Mutating an antibody Fv against a DUF1844 protein

The binder covered a mostly helical surface of a DUF1844 domain-containing protein from a Candidatus Bathyarchaeota archaeon, where hydrophobic side chains lay among glutamates and flanking loops. All structures and binding effects here were predicted, not measured, and may be mistaken.

Target sequence: MSDPSGQPVELLQLDIEEILQFFISVTSTKSVLYLGANLTADQEPNKDLEKARISIDTTRMLVETLKPLISKEEAKQLNEVVSNLQLAYVKEAD

Starting Fv: VH: QVQLQQWGAGLLKPSETLSLTCGVYGESFRGSRWSWVRQPPGKRLEWIGEIYHNGRTNYHPSLKSRVTISLDMSKNQFSLNLTSVTAADTAVYFCARLTVLLFFTLDPWGQGTLVTVSS VL: DIQMTQSPSFVSASVGDRVTITCRASQGINILLAWYQQKPGKAPKLVIYATAMLQSGVPSRFSGSGSGTEFTLTISSLQPEDFATYYCQHYNGYSSFGQGTKLEIK

Predicted complex (target, then binder):
């Protein structure tokens, strides 16, 4: 058996559809964190509503760009993610 | 919703070629990577490899010399060929979609096909 | 090559118990860790991705934590349908799976 070294994910080798998906995942996760959630129990909250709004708006724009390249069902799922982030923002900004 | 259904012969003799096909349903073929994973009886899941929508492949180094994964866009299918099988290749074989949206995870999976190589 | 090691290999527990399963990576993987549930005769099902993000349709009693090389899956109140084998997974140009943790109901 060969003994290969670890191979990191190389963003430049991803197709544009995969790059868009990855950025949506990252910005939506950052949105949740800026709204005050934790990824793990041992992390301190990093609530920042100004950055939350920026990351949510960025997520929405990325989803709009991706939608012509994916199925209607996948697009519906992503619209729900954006809507839920927007609702959470409104709740936290009140 | 994407669904995967797989088929192929489940009983082989040593030195034969394993050949499995996975059908992709739900109009989601672009923008994903299509993977094969196997599970020997009572053992861990073992990644075999993947194919991109553009036909590029990526295989586990331990299997690379014997593995071919192919894509048929017109039929929304991808396949696994594993040559020169031995009893060690006995496993349940799964197809699965690798999705970047869920941080490079496998979702959904096919139903699995038990392949037995007689010893 | 990144190796994923789970502990324990087996857990025997009662309905209502809190169960914790651990996964260790041989090198740092940041938060790129997933958990799958596999019932006998079935394909694995994604439970958690990115360490702590719950997959759609998965009950809220499941949670994940960790970073770097140490990760946990927790079931806060075990239910009969949670009897399964659980696998951790990381992707770094290829998928690496832990050896699994079999959760048995007493």
């Amino acid at each position: 058996m060969s003994d290969p070294s670890g191979q990191p994910v190389e963003l430049l080798q991803l197709d544009i559809e995969e790059i868009l998906q990855f950025f949506i995942s990252v910005t939506s996760t950052k949105s949740v964190l800026y709204l005050g959630a934790n990824l793990t129990a041992d992390q301190e909250p990093n609530k920042d509503l100004e950055k939350a709004r920026i990351s949510i708006d960025t997520t929405r724009m990325l989803v709009e760009t991706l939608k012509p390249l994916i199925s209607k069902e996948e697009a519906k799922q992503l619209n729900e993610v954006v809507s839920n982030l927007q609702l959470a923002y409104v709740k936290e900004a009140d | 919703q994407v669904q995967l259904q797989q088929w192929g012969a489940g009983l082989l003799k040593p030195s034969e070629t394993l050949s499995l096909t996975c059908g992709v349903y739900g109009e989601s073929f672009r923008g994903s990577r299509w993977s094969w994973v196997r599970q020997p009886p009572g053992k861990r899941l073992e990644w075999i490899g993947e194919i991109y929508h553009n036909g590029r492949t990526n295989y586990h180094p331990s299997l690379k010399s014997r593995v071919t994964i192919s894509l048929d866009m017109s039929k929304n299918q991808f396949s696994l060929n594993l040559t020169s099988v031995t009893a060690a290749d006995t496993a349940v074989y799964f197809c699965a979609r690798l999705t970047v949206l869920l941080f490079f995870t496998l979702d959904p999976w096919g139903q699995g096909t038990l392949v037995t190589v007689s010893s | 090559d990144i190796q994923m090691t789970q502990s324990p290999s087996f857990v025997s527990a009662s309905v209502g118990d809190r169960v914790t399963i651990t996964c260790r990576a041989s090198q740092g993987i940041n938060i790129l860790l997933a958990w799958y549930q596999q019932k006998p005769g079935k394909a694995p099902k994604l439970v958690i991705y990115a360490t702590a993000m719950l997959q759609s349709g998965v009950p809220s009693r499941f949670s994940g934590s960790g970073s770097g090389t140490e990760f946990t899956l927790t079931i806060s109140s075990l239910q009969p349908e949670d009897f399964a084998t659980y696998y951790c997974q990381h992707y770094n140009g290829y998928s690496s799976f832990g050896q699994g943790t079999k959760l048995e109901i007493k």

Heavy-chain positions carry H:, light-chain positions L:, and target residues no prefix; numbering is sequential along each chain. Each design was compared with the parent sequence, the best up to that point.

The first design combined H:F104Y in CDR-H3 with L:A52T in CDR-L2. The phenylalanine had packed on Val9 and Phe22, the alanine on Leu39. With both in the sequence, predicted affinity was lower, and the pair was dropped. No reliable pose emerged. Each mutation brought a hydroxyl to a hydrophobic contact, so either could have been responsible.

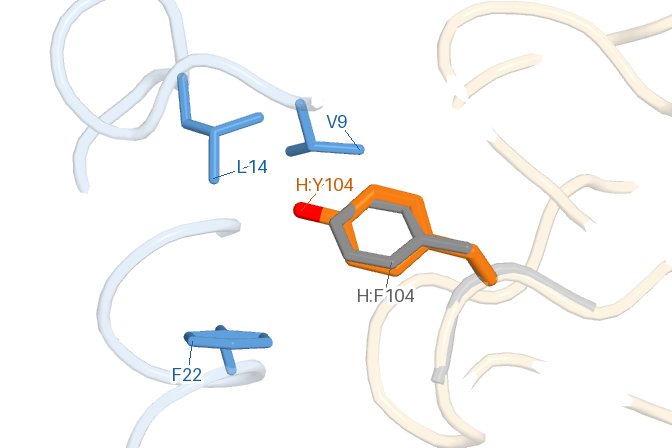
H:F104Y near Val9, Leu14 and Phe22, with the old side chain gray, the new one orange and target residues blue. Only one of the repeated predictions is pictured each time, with dashes for its possible hydrogen bonds; only those that persist from model to model count as bonds in the text.

Next, H:F104Y was paired with H:Y52R, at a CDR-H2 tyrosine that grazed Glu18. The modelled result was a loss of binding, and the parent stayed. The pose was again uncertain. The shared tyrosine at H:104 became a suspect, though it was never tested alone.

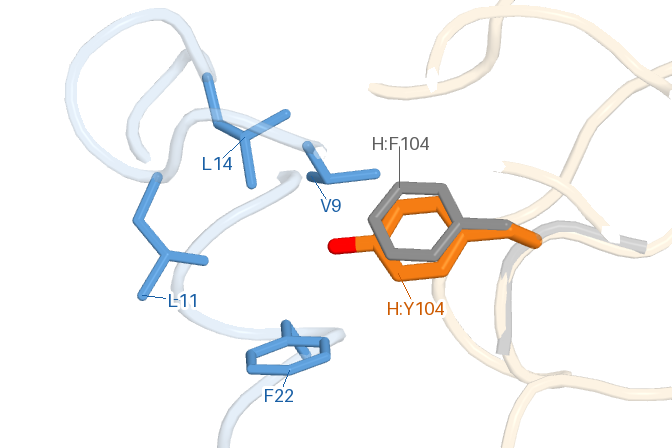
H:F104Y with Val9, Leu11, Leu14 and Phe22.

H:L101W enlarged a CDR-H3 leucine that packed on Gln21, Ile24 and Leu78 and hydrogen-bonded through its backbone to Ser25. Predicted affinity decreased sharply, and leucine was kept. The complex could not be modelled with confidence; the indole was plausibly too bulky for this site.

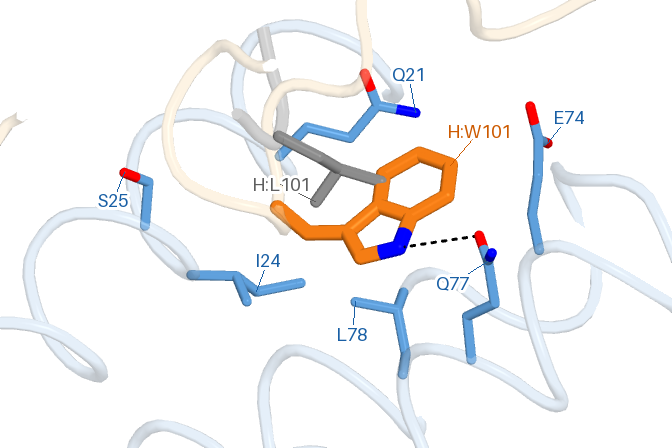
H:L101W with Gln21, Ile24, Ser25 and Leu78.

H:E27Q in CDR-H1 came with H:V100Y in CDR-H3. The glutamate had brushed Ser71, while the valine packed on Glu18, Gln21 and Phe22. The computed change in binding was a decrease, and the design was set aside. Its placement was unresolved. Tyrosine may have crowded the valine's site, but the two effects were not separated.

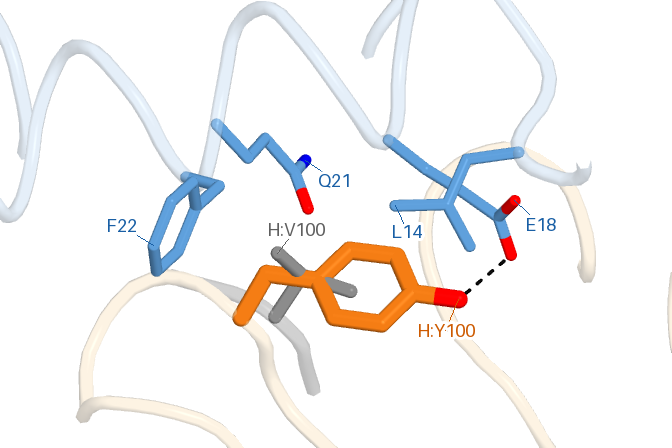
H:V100Y with Leu14, Glu18, Gln21 and Phe22.

H:L101Y put a phenol in place of the leucine against Gln21, Ile24 and Leu78. On evaluation it hurt predicted binding and was discarded. No dependable pose was found. Like tryptophan, a flat ring probably could not reproduce the branched leucine's fit.

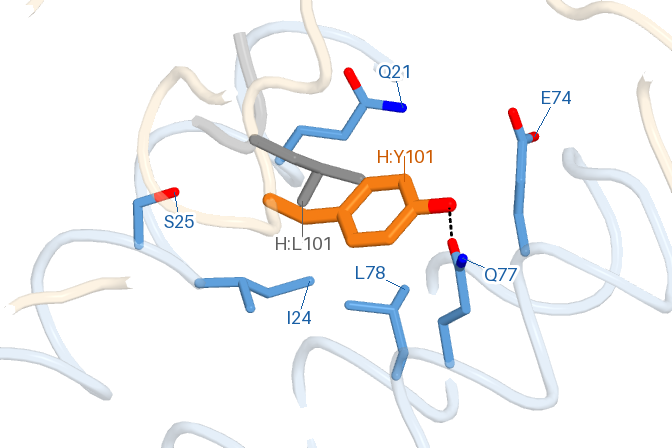
H:L101Y with Gln21, Ile24, Ser25 and Leu78.

H:S28M lengthened a CDR-H1 serine that only just reached Glu74. This binder was expected to bind about as strongly as the parent, which was retained. Methionine made no steady contact, and L:Asn92 lost its hydrogen bond to the Gln7 backbone. Neither seemed to matter much.

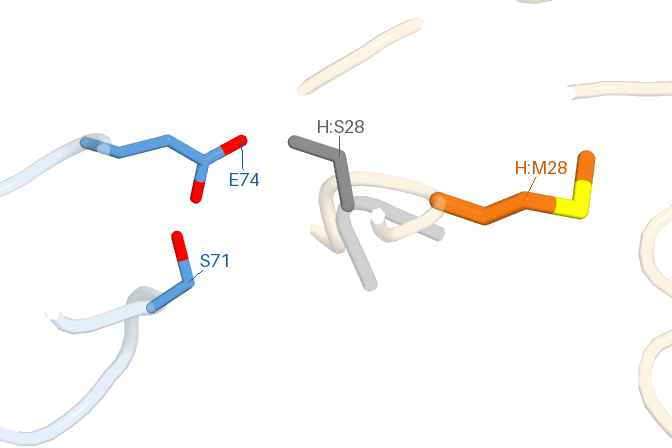
H:S28M with Ser71 and Glu74.

H:G26H added a side chain where CDR-H1 skimmed Ser71, and H:L101V shortened the leucine that reached Ile24 and Leu78. Once both were in, computed affinity was lower, so neither was kept. Without a trustworthy pose, lost glycine flexibility and lost leucine packing both remained possible causes.

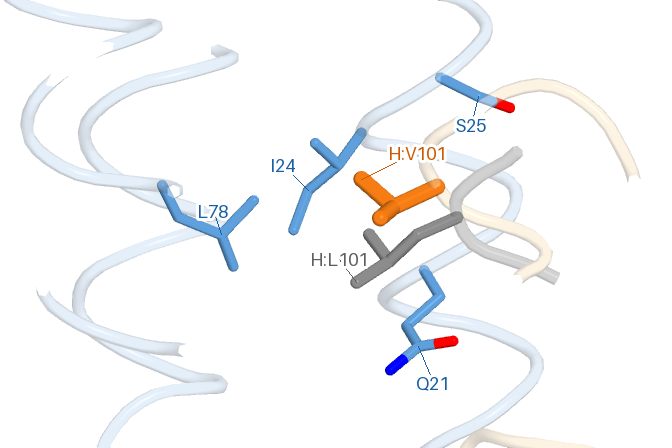
H:L101V with Gln21, Ile24, Ser25 and Leu78.

H:E27Q was then tried alone, neutralizing the glutamate beside Ser71. The predicted result was an improvement in binding, and this became the parent sequence. Glutamine packed on Glu74, although L:Ile31 lost contact with Leu39. Removing a negative charge near Glu73 and Glu74 probably eased repulsion. This also pointed to H:V100Y as the liability in the earlier pair.

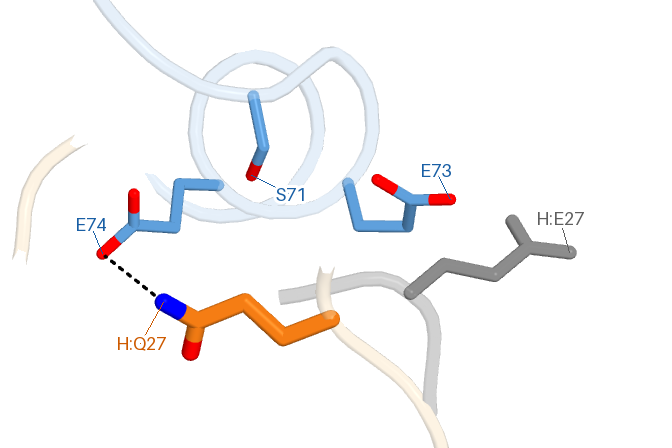
H:E27Q with Ser71, Glu73 and Glu74.

On the new parent, H:L101V alone trimmed the side chain lying against Gln21, Ile24 and Leu78. The variant's modelled affinity decreased greatly, and it was dropped. No convincing pose remained. With both larger and smaller residues faring poorly, the site appeared to need leucine's particular reach and shape.

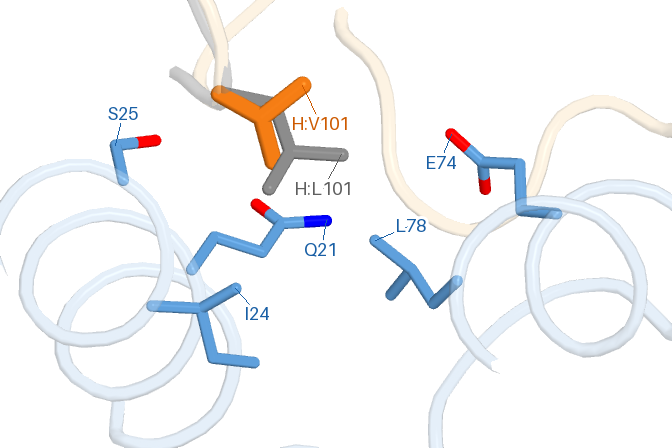
H:L101V with Gln21, Ile24, Ser25, Glu74 and Leu78.

H:G26Y replaced the glycine, now grazing Glu73, while H:F104V removed the ring on Val9 and Phe22. The predicted change in binding was a large decrease, leaving the parent in place. The pose was unreliable. Valine might have left a hydrophobic gap, or tyrosine might have distorted CDR-H1.

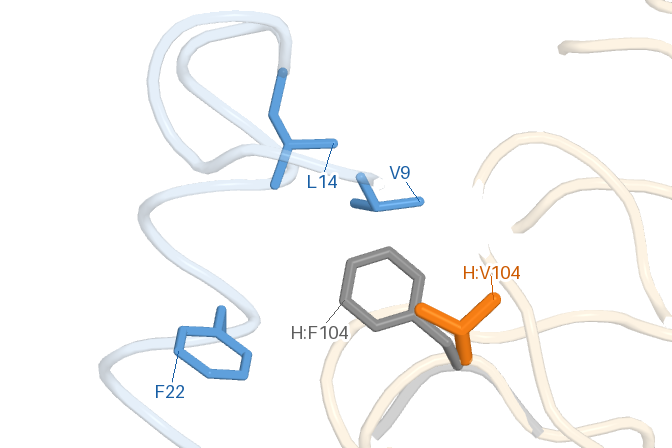
H:F104V with Val9, Leu14 and Phe22.

H:T99S changed a CDR-H3 residue with no steady target contact, and H:L101R replaced the leucine on Ile24 and Leu78. Together they badly hurt computed binding and were rejected. No pose was well supported. A charge in the leucine's hydrophobic site seemed the likelier cause, although the serine was not tested separately.

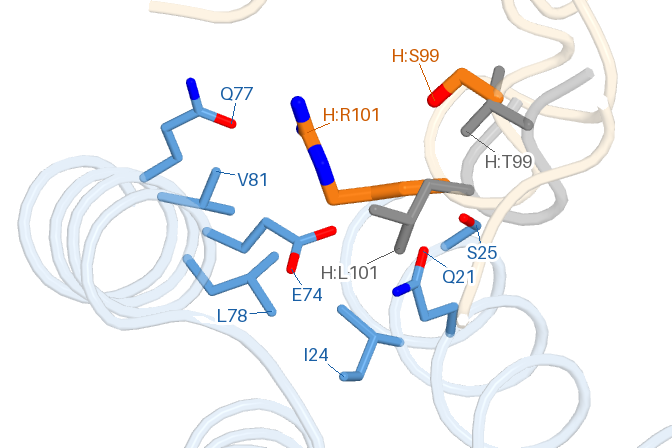
H:L101R and H:T99S with Gln21, Ile24, Ser25, Glu74 and Leu78.

H:Q27E restored the acid at the position packing on Glu74, while H:L101F set a phenyl ring in the site by Ile24 and Leu78. This binder was predicted to bind far more weakly than the parent and went no further. Its pose was indeterminate. Renewed repulsion and a poorly fitting ring could both have contributed.

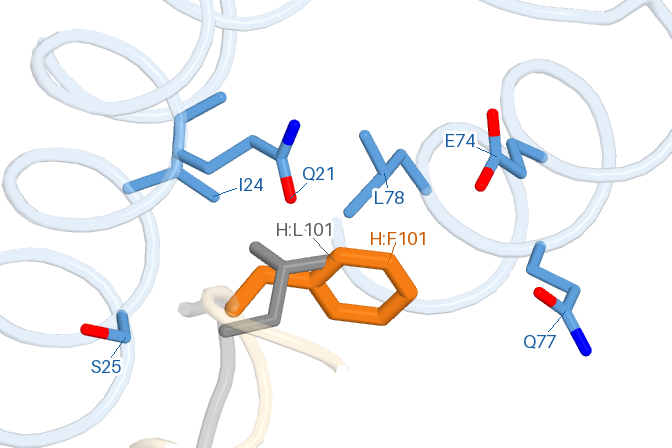
H:L101F with Gln21, Ile24, Ser25 and Leu78.

In CDR-L3, L:N92S shortened an asparagine that hydrogen-bonded to the Gln7 backbone and packed on Pro8. With serine in the sequence, predicted affinity was higher, and the mutation was carried forward. Serine made only glancing contact with Pro8. The contacts did not explain the gain, but the hydrogen bond appeared dispensable.

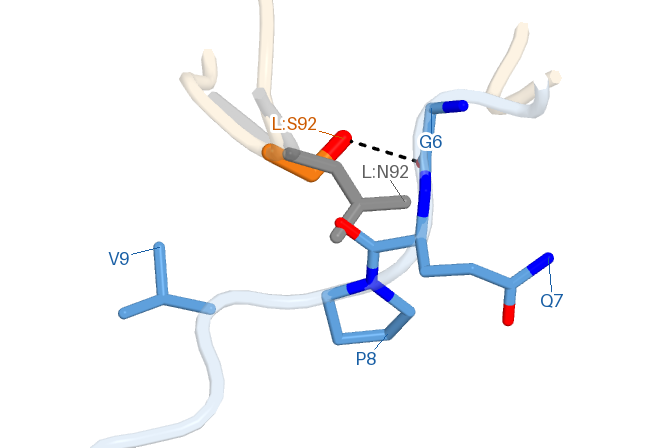
L:N92S with Gly6, Gln7, Pro8 and Val9.

H:S28A and H:R33N altered CDR-H1, where the serine had brushed Ser71 and Glu73 and the arginine formed a salt bridge with Glu18. The modelled result was a loss of binding, so the parent stood. Alanine still grazed Ser71. Asparagine packed on Glu18 and hydrogen-bonded to it, H:His53 also bonded to Glu18, and H:Tyr52 packed on Leu14 and Glu18. However, H:Arg30 left Leu69, and H:Gly31 lost its backbone bond to Gln21. The new contacts probably could not make up for these losses and the salt bridge, though neither mutation was isolated.

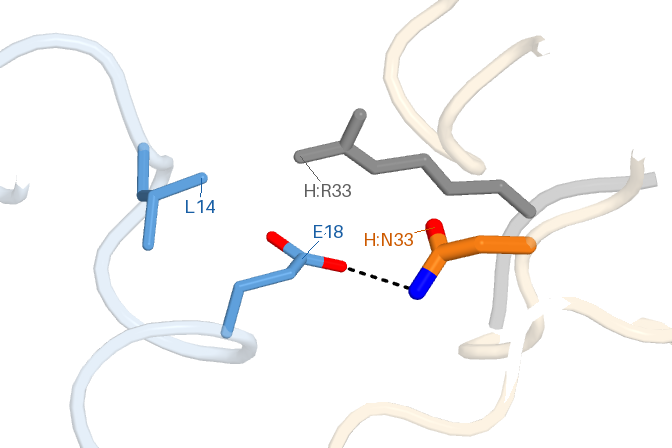
H:R33N with Leu14 and Glu18.

H:R30G removed a CDR-H1 side chain that packed on Leu69 and Ile70. Predicted affinity was roughly maintained, and the parent kept its arginine. Glycine lightly touched Ser71 and Glu74, while the H:Gly31 backbone gained a hydrogen bond to Glu74, perhaps offsetting the lost packing.

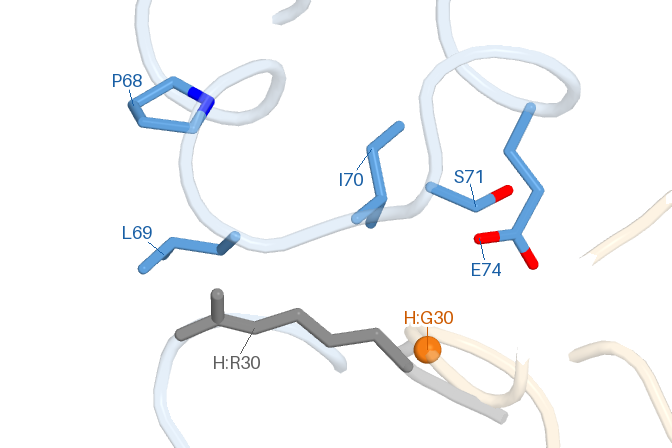
H:R30G with Leu69, Ile70, Ser71 and Glu74.

L:M53I changed a CDR-L2 methionine packed on Thr29 and Leu39, and L:G93N a CDR-L3 glycine with no lasting target contact. The computed change in binding was an increase, and both entered the parent. Isoleucine kept the same partners, and asparagine stayed clear of the target. The less flexible isoleucine may have packed at lower entropic cost, but the contacts offered no explanation and the credit could not be divided.

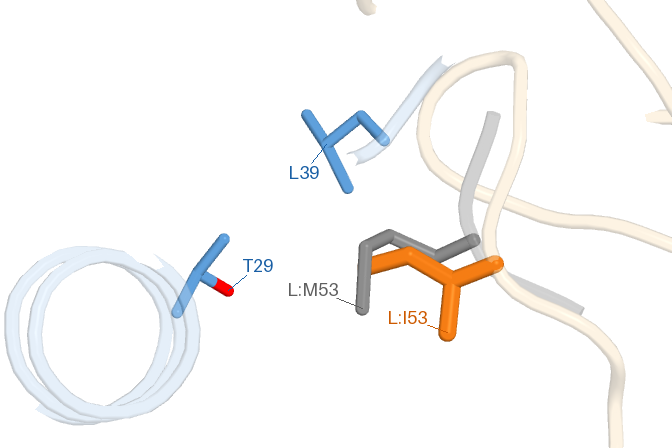
L:M53I with Thr29 and Leu39.

H:F103Y added a hydroxyl to the CDR-H3 ring on Phe22, Ser25 and Val26, while L:H90M replaced a CDR-L3 histidine packed on Pro8. The pair helped predicted binding and was adopted. Tyrosine kept the packing and added hydrogen bonds to Thr29 and the Ser25 backbone. Methionine had no steady contact, and H:Phe104 lost its packing on Val9. A hydroxyl with polar partners within reach was a plausible source of the gain, though it was not tested alone.

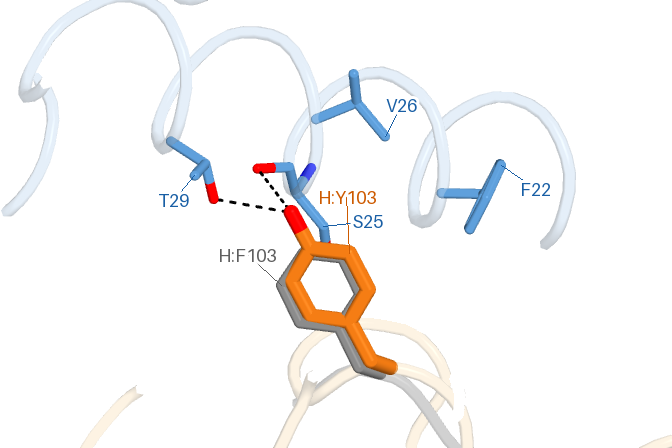
H:F103Y with Phe22, Ser25, Val26 and Thr29.

That design was the best overall, carrying H:E27Q, H:F103Y, L:M53I, L:H90M, L:N92S and L:G93N. It was predicted to bind far better than the starting Fv, with a confidently modelled interface.

Final Fv: VH: QVQLQQWGAGLLKPSETLSLTCGVYGQSFRGSRWSWVRQPPGKRLEWIGEIYHNGRTNYHPSLKSRVTISLDMSKNQFSLNLTSVTAADTAVYFCARLTVLLYFTLDPWGQGTLVTVSS VL: DIQMTQSPSFVSASVGDRVTITCRASQGINILLAWYQQKPGKAPKLVIYATAILQSGVPSRFSGSGSGTEFTLTISSLQPEDFATYYCQMYSNYSSFGQGTKLEIK

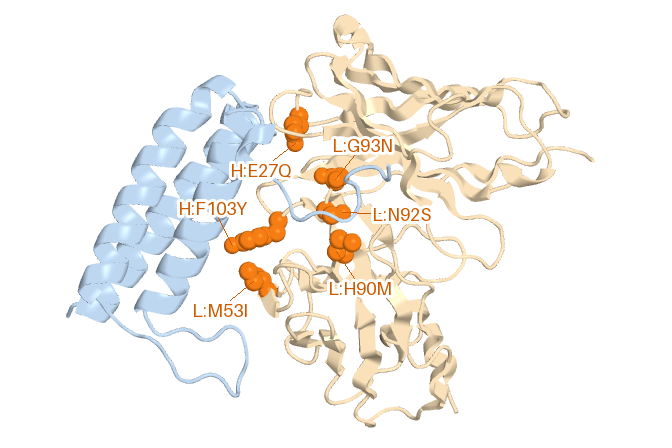
The final complex, with the target pale blue, the binder pale orange and side chains that differ from the start as orange spheres.

The predictions favored an interface built on CDR-H3 against the helix running from Glu18 to Thr29. H:Leu101 was the clearest requirement, packing on Gln21, Ile24 and Leu78; every design with an aromatic, valine or arginine there fared worse. Compact H:Val100 against Phe22 and an unsubstituted H:Phe104 ring against Leu14 and Phe22 were also preferred, on the evidence of paired mutations. H:103 suited tyrosine, whose hydroxyl could find polar partners at Ser25 and Thr29.

Around that core, the models favored a positive H:Arg33 facing Glu18, neutral glutamine at H:27 beside Glu74, a hydrophobic L:53 against Leu39 and a small serine at L:92. H:28 and H:30 each tolerated a substitution. They argued against an acid near Glu73 and Glu74, against resizing the core aliphatic side chains, and against trading the Glu18 salt bridge for neutral contacts.